Scientist: The surface this nanobody covers on Damage-inducible protein DinB spans helices and loops, mixing hydrophobic and charged side chains.

The target sequence is: MLKLFQYNWQVRDEWFTLCEDMPDEELLKKRVGGFGSILHTLFHIVDVEYMWILGLRGEPVPEEPLFEEYASLQKVKNLSAQYHEKVKPFVTSWTNEMDSRKLSETDFNEEPISSRDAPIRRRVIECTHGEIIRHVIVHEIHHIGQLSIWAREIGKEPVSANLRGRGLFDN

The starting binder is: QLQLVESGGGLVQAGGSMRLSCAASRNIEDYLVGWHRQAPGKQRELVAKILFGSTNYADSVKGRFTISRDNTKNTVYLQMNSLKVEDTAVYYCAAKYLATQQIYWGQGTQVTVSS

Predicted complex (target, then binder):
Amino acid sequence: MLKLFQYNWQVRDEWFTLCEDMPDEELLKKRVGGFGSILHTLFHIVDVEYMWILGLRGEPVPEEPLFEEYASLQKVKNLSAQYHEKVKPFVTSWTNEMDSRKLSETDFNEEPISSRDAPIRRRVIECTHGEIIRHVIVHEIHHIGQLSIWAREIGKEPVSANLRGRGLFDN
Amino acid sequence: QLQLVESGGGLVQAGGSMRLSCAASRNIEDYLVGWHRQAPGKQRELVAKILFGSTNYADSVKGRFTISRDNTKNTVYLQMNSLKVEDTAVYYCAAKYLATQQIYWGQGTQVTVSS
């Protein structure tokens, strides 16, 4: 689990570096897919990671950052670095026993959303922390794939998606 | 704080259709989102919910109402078809962040179904 987060963090930093070599116009240009632009998609990746990690830490969801307030590469990079101060220690300290922790079994604390309201099922609210933390991993990978398509469209060589050779499994 | 704003309510004849929108102030793709309603003199009830790609409905609206999501617009919809006078209520959007169990509510939009 930690190794895949480390992969994501390396790849993200390399995308930030590649974006420094792009005009601001290209970073903000509306495109099909993802969150509509390169920069907005990077912001979304950073935001989603933090929000889930805060939730897994048991912390309240903070005031919502709006993309429009962070619509520059430097602001998104700064936000990523700021959030990483909480994300990295938590991910590094993750144990297998934490995987089985459950979320609340009630939908909106307004019973009766019950089994009698089929097809509304308890399973919708019985996600585990292990599922959530892995969702964070794959969510970023999914969105990074979209950035590769857009980089090629503007004539840039995308960041490599290869996990091998990144030094993450060296002793 | 997450803000939710409902729109699209109003007056409609029985048998008609109406689409409600719930616009969120930020991305809500990782939230459990539900449409609730409260008729005069009645308790608030969950009508429909969506989590990721899974949707569920109260029996009273199954087959008539459809909940859907557009994450690029931070918006969840409730398409209401074959409306009945009994569907007259204030409709509320709610979103729950699963990891923290924090719940956010909109202000509501009135739907009135006339015979």

How do they meet?

Colleague: Numbering sequentially along each chain, binder CDR1 and CDR3 cover the target's helical Met51 and Trp52, while several binder side chains surround Phe108 in a target loop. All structures and binding effects here are predicted by computation, not measured in a laboratory.

Scientist: Comparing each mutant with the best design so far, what do R26H, K49M and Y97T do?

Colleague: Predicted affinity decreases. The replacements remove the side chains forming salt bridges to target Asp47 and Asp107, and the ring lying against Met51, Trp52 and Val61. Those losses may matter, but the mutant has no reliable pose to inspect.

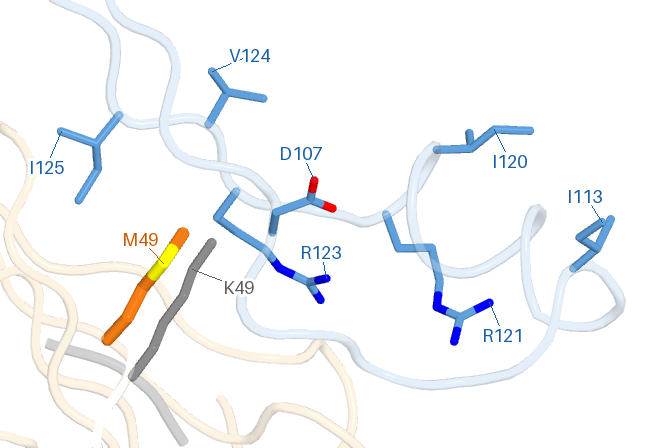
K49M near target Asp107 and Arg123, with the old side chain gray, the new one orange and target residues blue. Here and below, any dashes link polar atoms that lie close in one sampled model; the description keeps to bonds found in a majority of the models.

Scientist: What about R26Y, Y31W and A58H?

Colleague: The predicted effect is negative. Binder Tyr31 and Ala58 have little or no target contact, so losing the salt bridge from Arg26 to target Asp47 is a plausible cause, though the mutant's placement is uncertain.

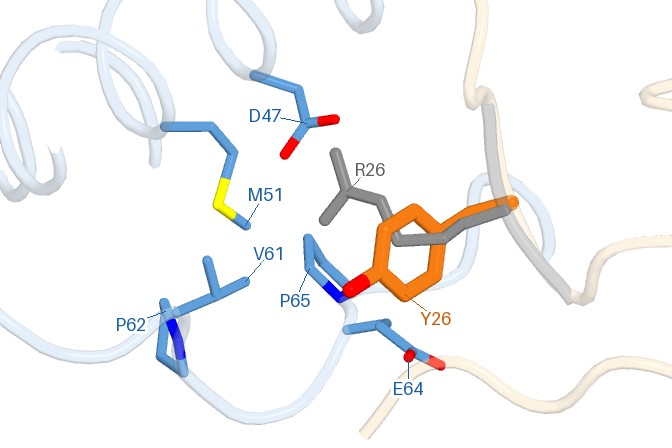
R26Y laid onto the earlier pose, near target Asp47, Met51 and Glu64.

Scientist: And D30F, S54L and L98W?

Colleague: Predicted affinity increases, and all three carry forward. Binder Phe30 trades a hydrogen bond to target Trp52 for packing across Val48, Met51 and Trp52. In CDR2, Leu54 newly reaches target Ile125. Binder Trp98 keeps leucine's contacts with target Trp52 and Leu103, adding Gly55, Leu56 and Ile132. The pose shifts and some polar contacts break, but broader hydrophobic coverage probably compensates.

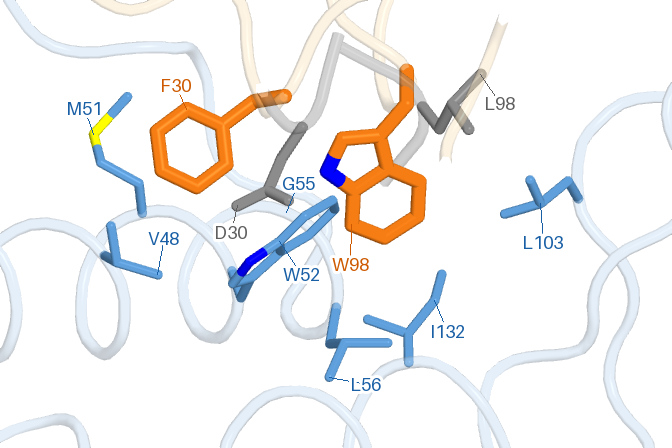
L98W and D30F among target Val48, Met51, Trp52 and Leu103.

Scientist: How do F30D, Y97F and W98G fare?

Colleague: Their predicted effect is negative. In a shifted pose, binder Phe97 rests on target Met51 and Trp52 without tyrosine's backbone hydrogen bond. Binder Asp30 and Gly98 only graze the target, suggesting that lost hydrophobic packing contributes.

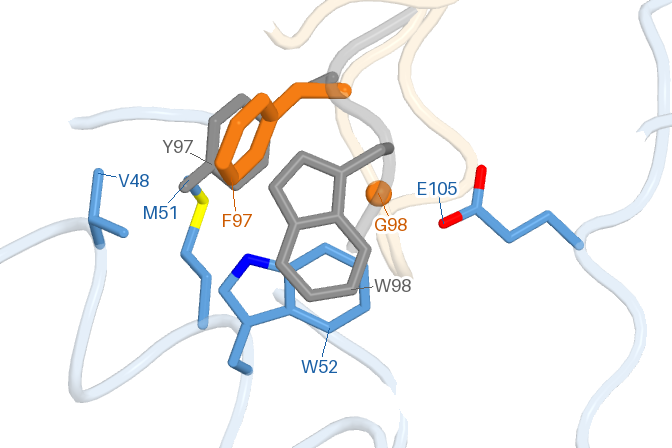
Y97F and W98G near target Met51 and Trp52, with the old binder laid onto the new pose.

Scientist: What does I103V do alone?

Colleague: Predicted affinity is about the same, so isoleucine stays. Both branched side chains reach target Phe108 from CDR3, and the extra carbon seems dispensable.

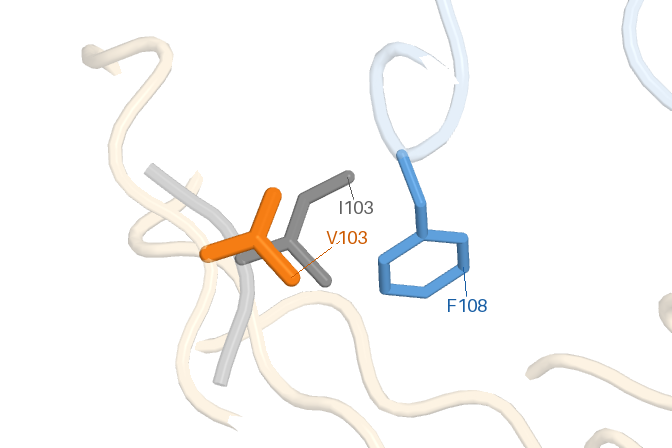
I103V beside target Phe108.

Scientist: What happens with N27P, G34S and Y97N?

Colleague: Predicted affinity decreases sharply, and no dependable pose emerges. Binder Tyr97 normally hydrogen-bonds to the backbone of target Met51 and contacts Gly55 and Val61. Asparagine may be too short for that, while proline could distort CDR1.

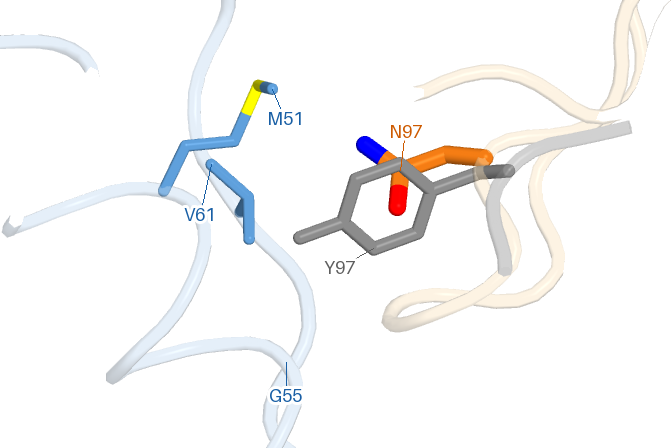
Y97N near target Met51, Gly55 and Val61.

Scientist: And R26N, T55V and A95I?

Colleague: The predicted effect is neutral, and none is kept. Binder position 26 loses its salt bridge, now with target Glu64, while binder Glu29 gains hydrogen bonds to target His44 and His139, perhaps compensating. The other replacements contact little or nothing.

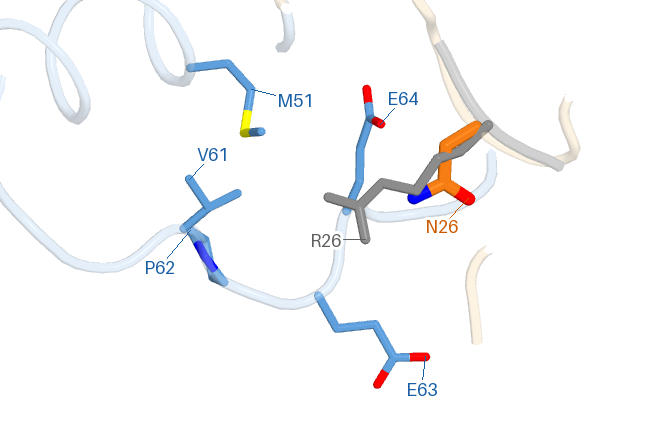
R26N near target Glu63 and Glu64.

Scientist: What about N56D?

Colleague: Predicted affinity hardly changes, so it is set aside. This CDR2 residue moves from target Arg123 to Val124, and its new charge forms no salt bridge.

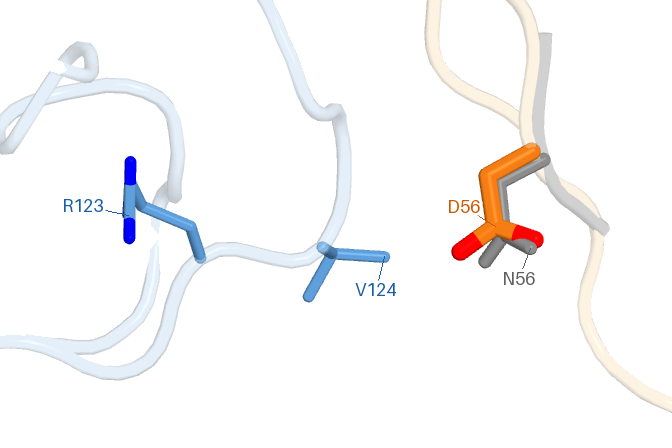
N56D beside target Arg123 and Val124.

Scientist: And F30H?

Colleague: The predicted effect is neutral, so phenylalanine remains. Histidine keeps contact with target Met51 and Trp52, exchanging Val48 packing for a hydrogen bond to Glu64. The position apparently tolerates some polarity.

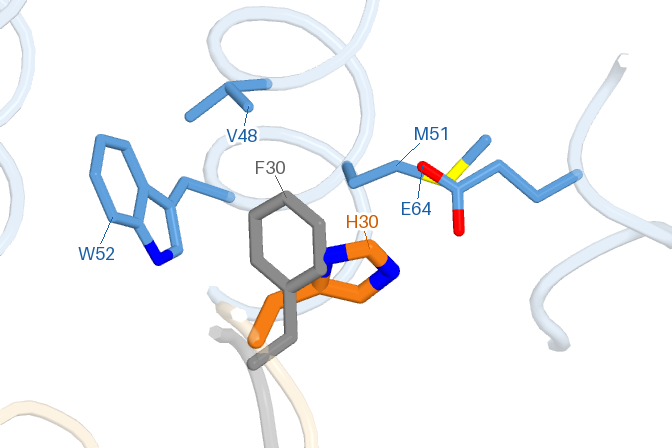
F30H near target Val48, Met51, Trp52 and Glu64.

Scientist: What does F52L do?

Colleague: Predicted affinity increases, making this the best design so far. In CDR2, leucine keeps contact with target Trp52 and reaches His135, giving up Leu103, Cys127 and Ile132. A smaller, flexible hydrophobic group may fit more comfortably, though the contacts alone don't explain the gain.

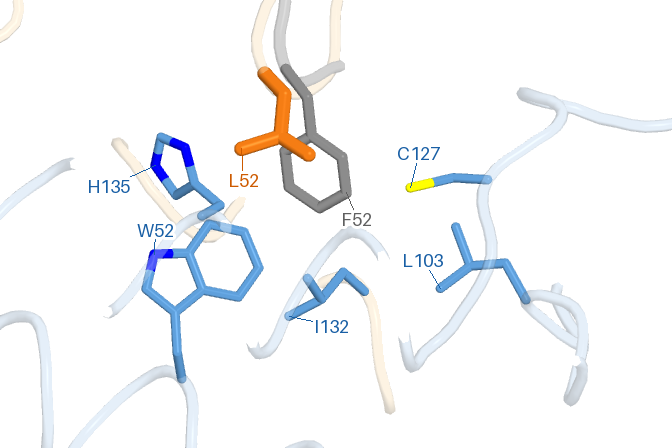
F52L among target Trp52, Cys127, Ile132 and His135.

Scientist: How about W98P, Q101T and I103V?

Colleague: The predicted effect is strongly negative. Of tryptophan's target partners, proline retains only Leu103. Binder Gln101 has little contact to lose, and I103V is neutral alone in an earlier design, so suspicion falls on removing the large ring.

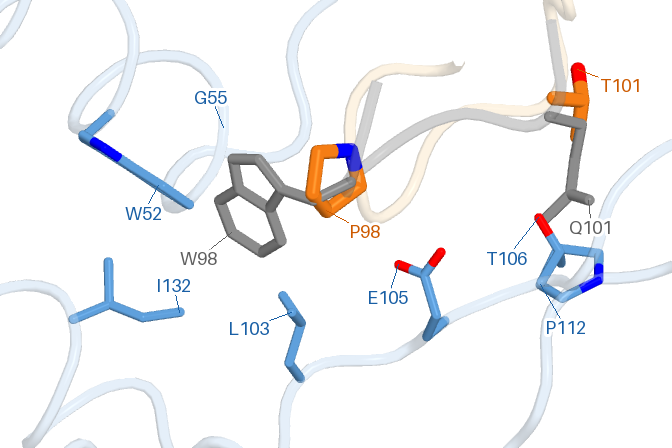
W98P and Q101T near target Trp52, Leu103 and Thr106.

Scientist: And R26W, F30L and A94M?

Colleague: Predicted affinity decreases. Binder Leu30 preserves phenylalanine's contacts, but Trp26 cannot form arginine's salt bridge, now with target Glu63. Binder positions 94 and 36 also lose target Phe108. Either loss could contribute.

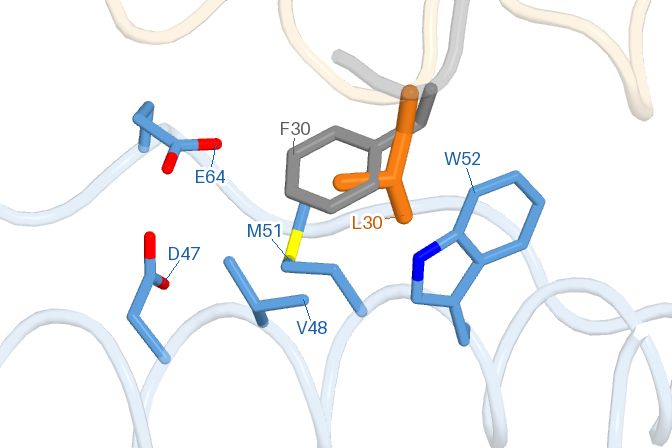
F30L beside target Val48, Met51 and Trp52.

Scientist: What comes of N27Y, A94M and W98N?

Colleague: There is a large decrease in predicted affinity. Binder Tyr27 gains packing on target Phe35, His44 and Val48. However, binder Asn98 holds only target Leu103, and binder Met94 misses target Phe108. The new patch apparently cannot make up for these losses.

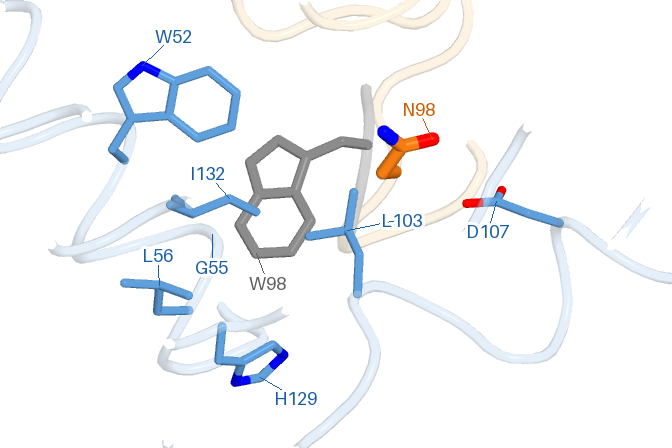
W98N near target Trp52, Leu56, Leu103 and Ile132.

Scientist: What about E29Y, F30R and I103T?

Colleague: The predicted effect is strongly negative, with no trustworthy pose. The mutant removes the glutamate that hydrogen-bonds to target His139, and introduces charge at the position facing target Met51 and Trp52 and polarity at the one facing Phe108. Any of these could hurt.

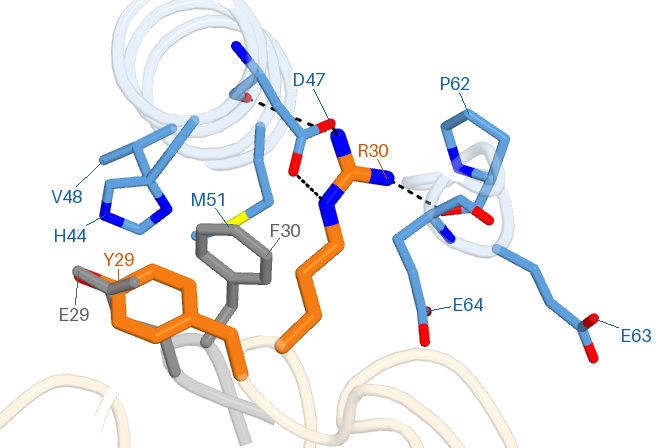
F30R and E29Y near target His44, Val48 and Met51.

Scientist: And E29D, L51Y and I103F?

Colleague: Predicted affinity decreases. The pose shifts, and the shorter binder Asp29 loses the hydrogen bond to target His139. Binder position 51 leaves target Ile125 for Leu103, while binder Phe103 still meets target Phe108. No single cause is isolated.

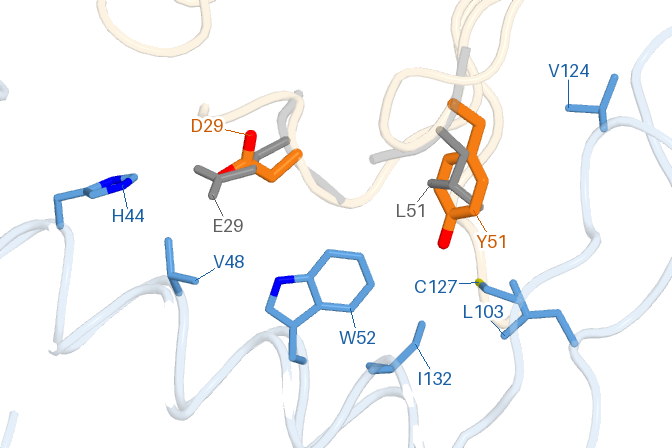
L51Y and E29D near target His44, Trp52 and Leu103.

Scientist: What does A94F do?

Colleague: Predicted affinity is essentially unchanged, and alanine stays. Both residues contact target Phe108, so bulk alone seems unlikely to explain the mutants carrying methionine here.

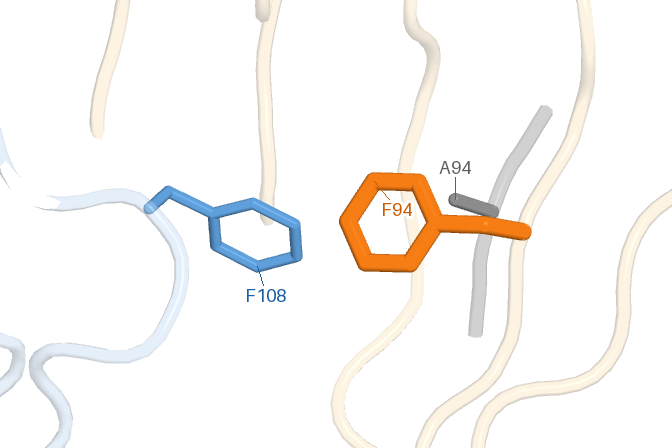
A94F beside target Phe108.

Scientist: How do F30T, N56D and Q101T fare?

Colleague: Predicted affinity increases greatly, and all three are kept. Binder Thr30 still lies against target Met51 and Trp52, while binder Thr101 makes no lasting contact. Binder Asp56 now forms a salt bridge with target Arg123. That pairing may help, but N56D alone is neutral in an earlier design, so the credit belongs to the combination.

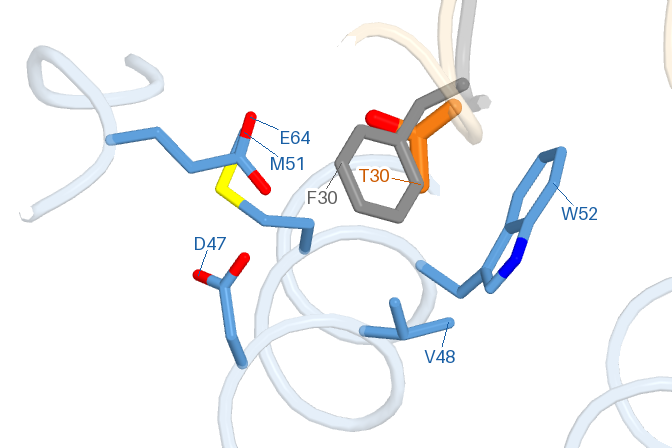
F30T near target Val48, Met51 and Trp52.

Scientist: Which design is best overall?

Colleague: That mutant, with predicted affinity far above the start. Relative to the starting binder it carries D30T, F52L, S54L, N56D, L98W and Q101T.

Its sequence is: QLQLVESGGGLVQAGGSMRLSCAASRNIETYLVGWHRQAPGKQRELVAKILLGLTDYADSVKGRFTISRDNTKNTVYLQMNSLKVEDTAVYYCAAKYWATTQIYWGQGTQVTVSS

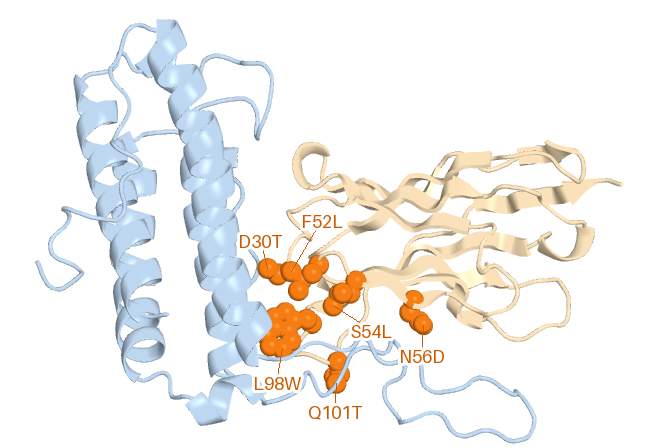
The final complex, with the target pale blue, the binder pale orange and side chains differing from the start as orange spheres.

Scientist: What does this target want from a binder?

Colleague: The predictions favor hydrophobic coverage around target Met51 and Trp52, supplied by the binder's large Trp98, hydrogen-bonding Tyr97 and leucine rather than phenylalanine at 52. Binder position 30 accommodates phenylalanine, histidine or threonine. Binder Leu51 and Leu54 cover target Ile125, while nonpolar side chains at binder 94 and 103 meet target Phe108, with some freedom in size.

Around these patches, the favored design pairs binder Arg26 with target Glu63, binder Glu29 with target His44 and His139, and binder Asp56 with target Arg123. The predictions argue against small residues at binder 97 or 98, charge at 30, and uncovering target Phe108, although those warnings all come from mutants with several replacements.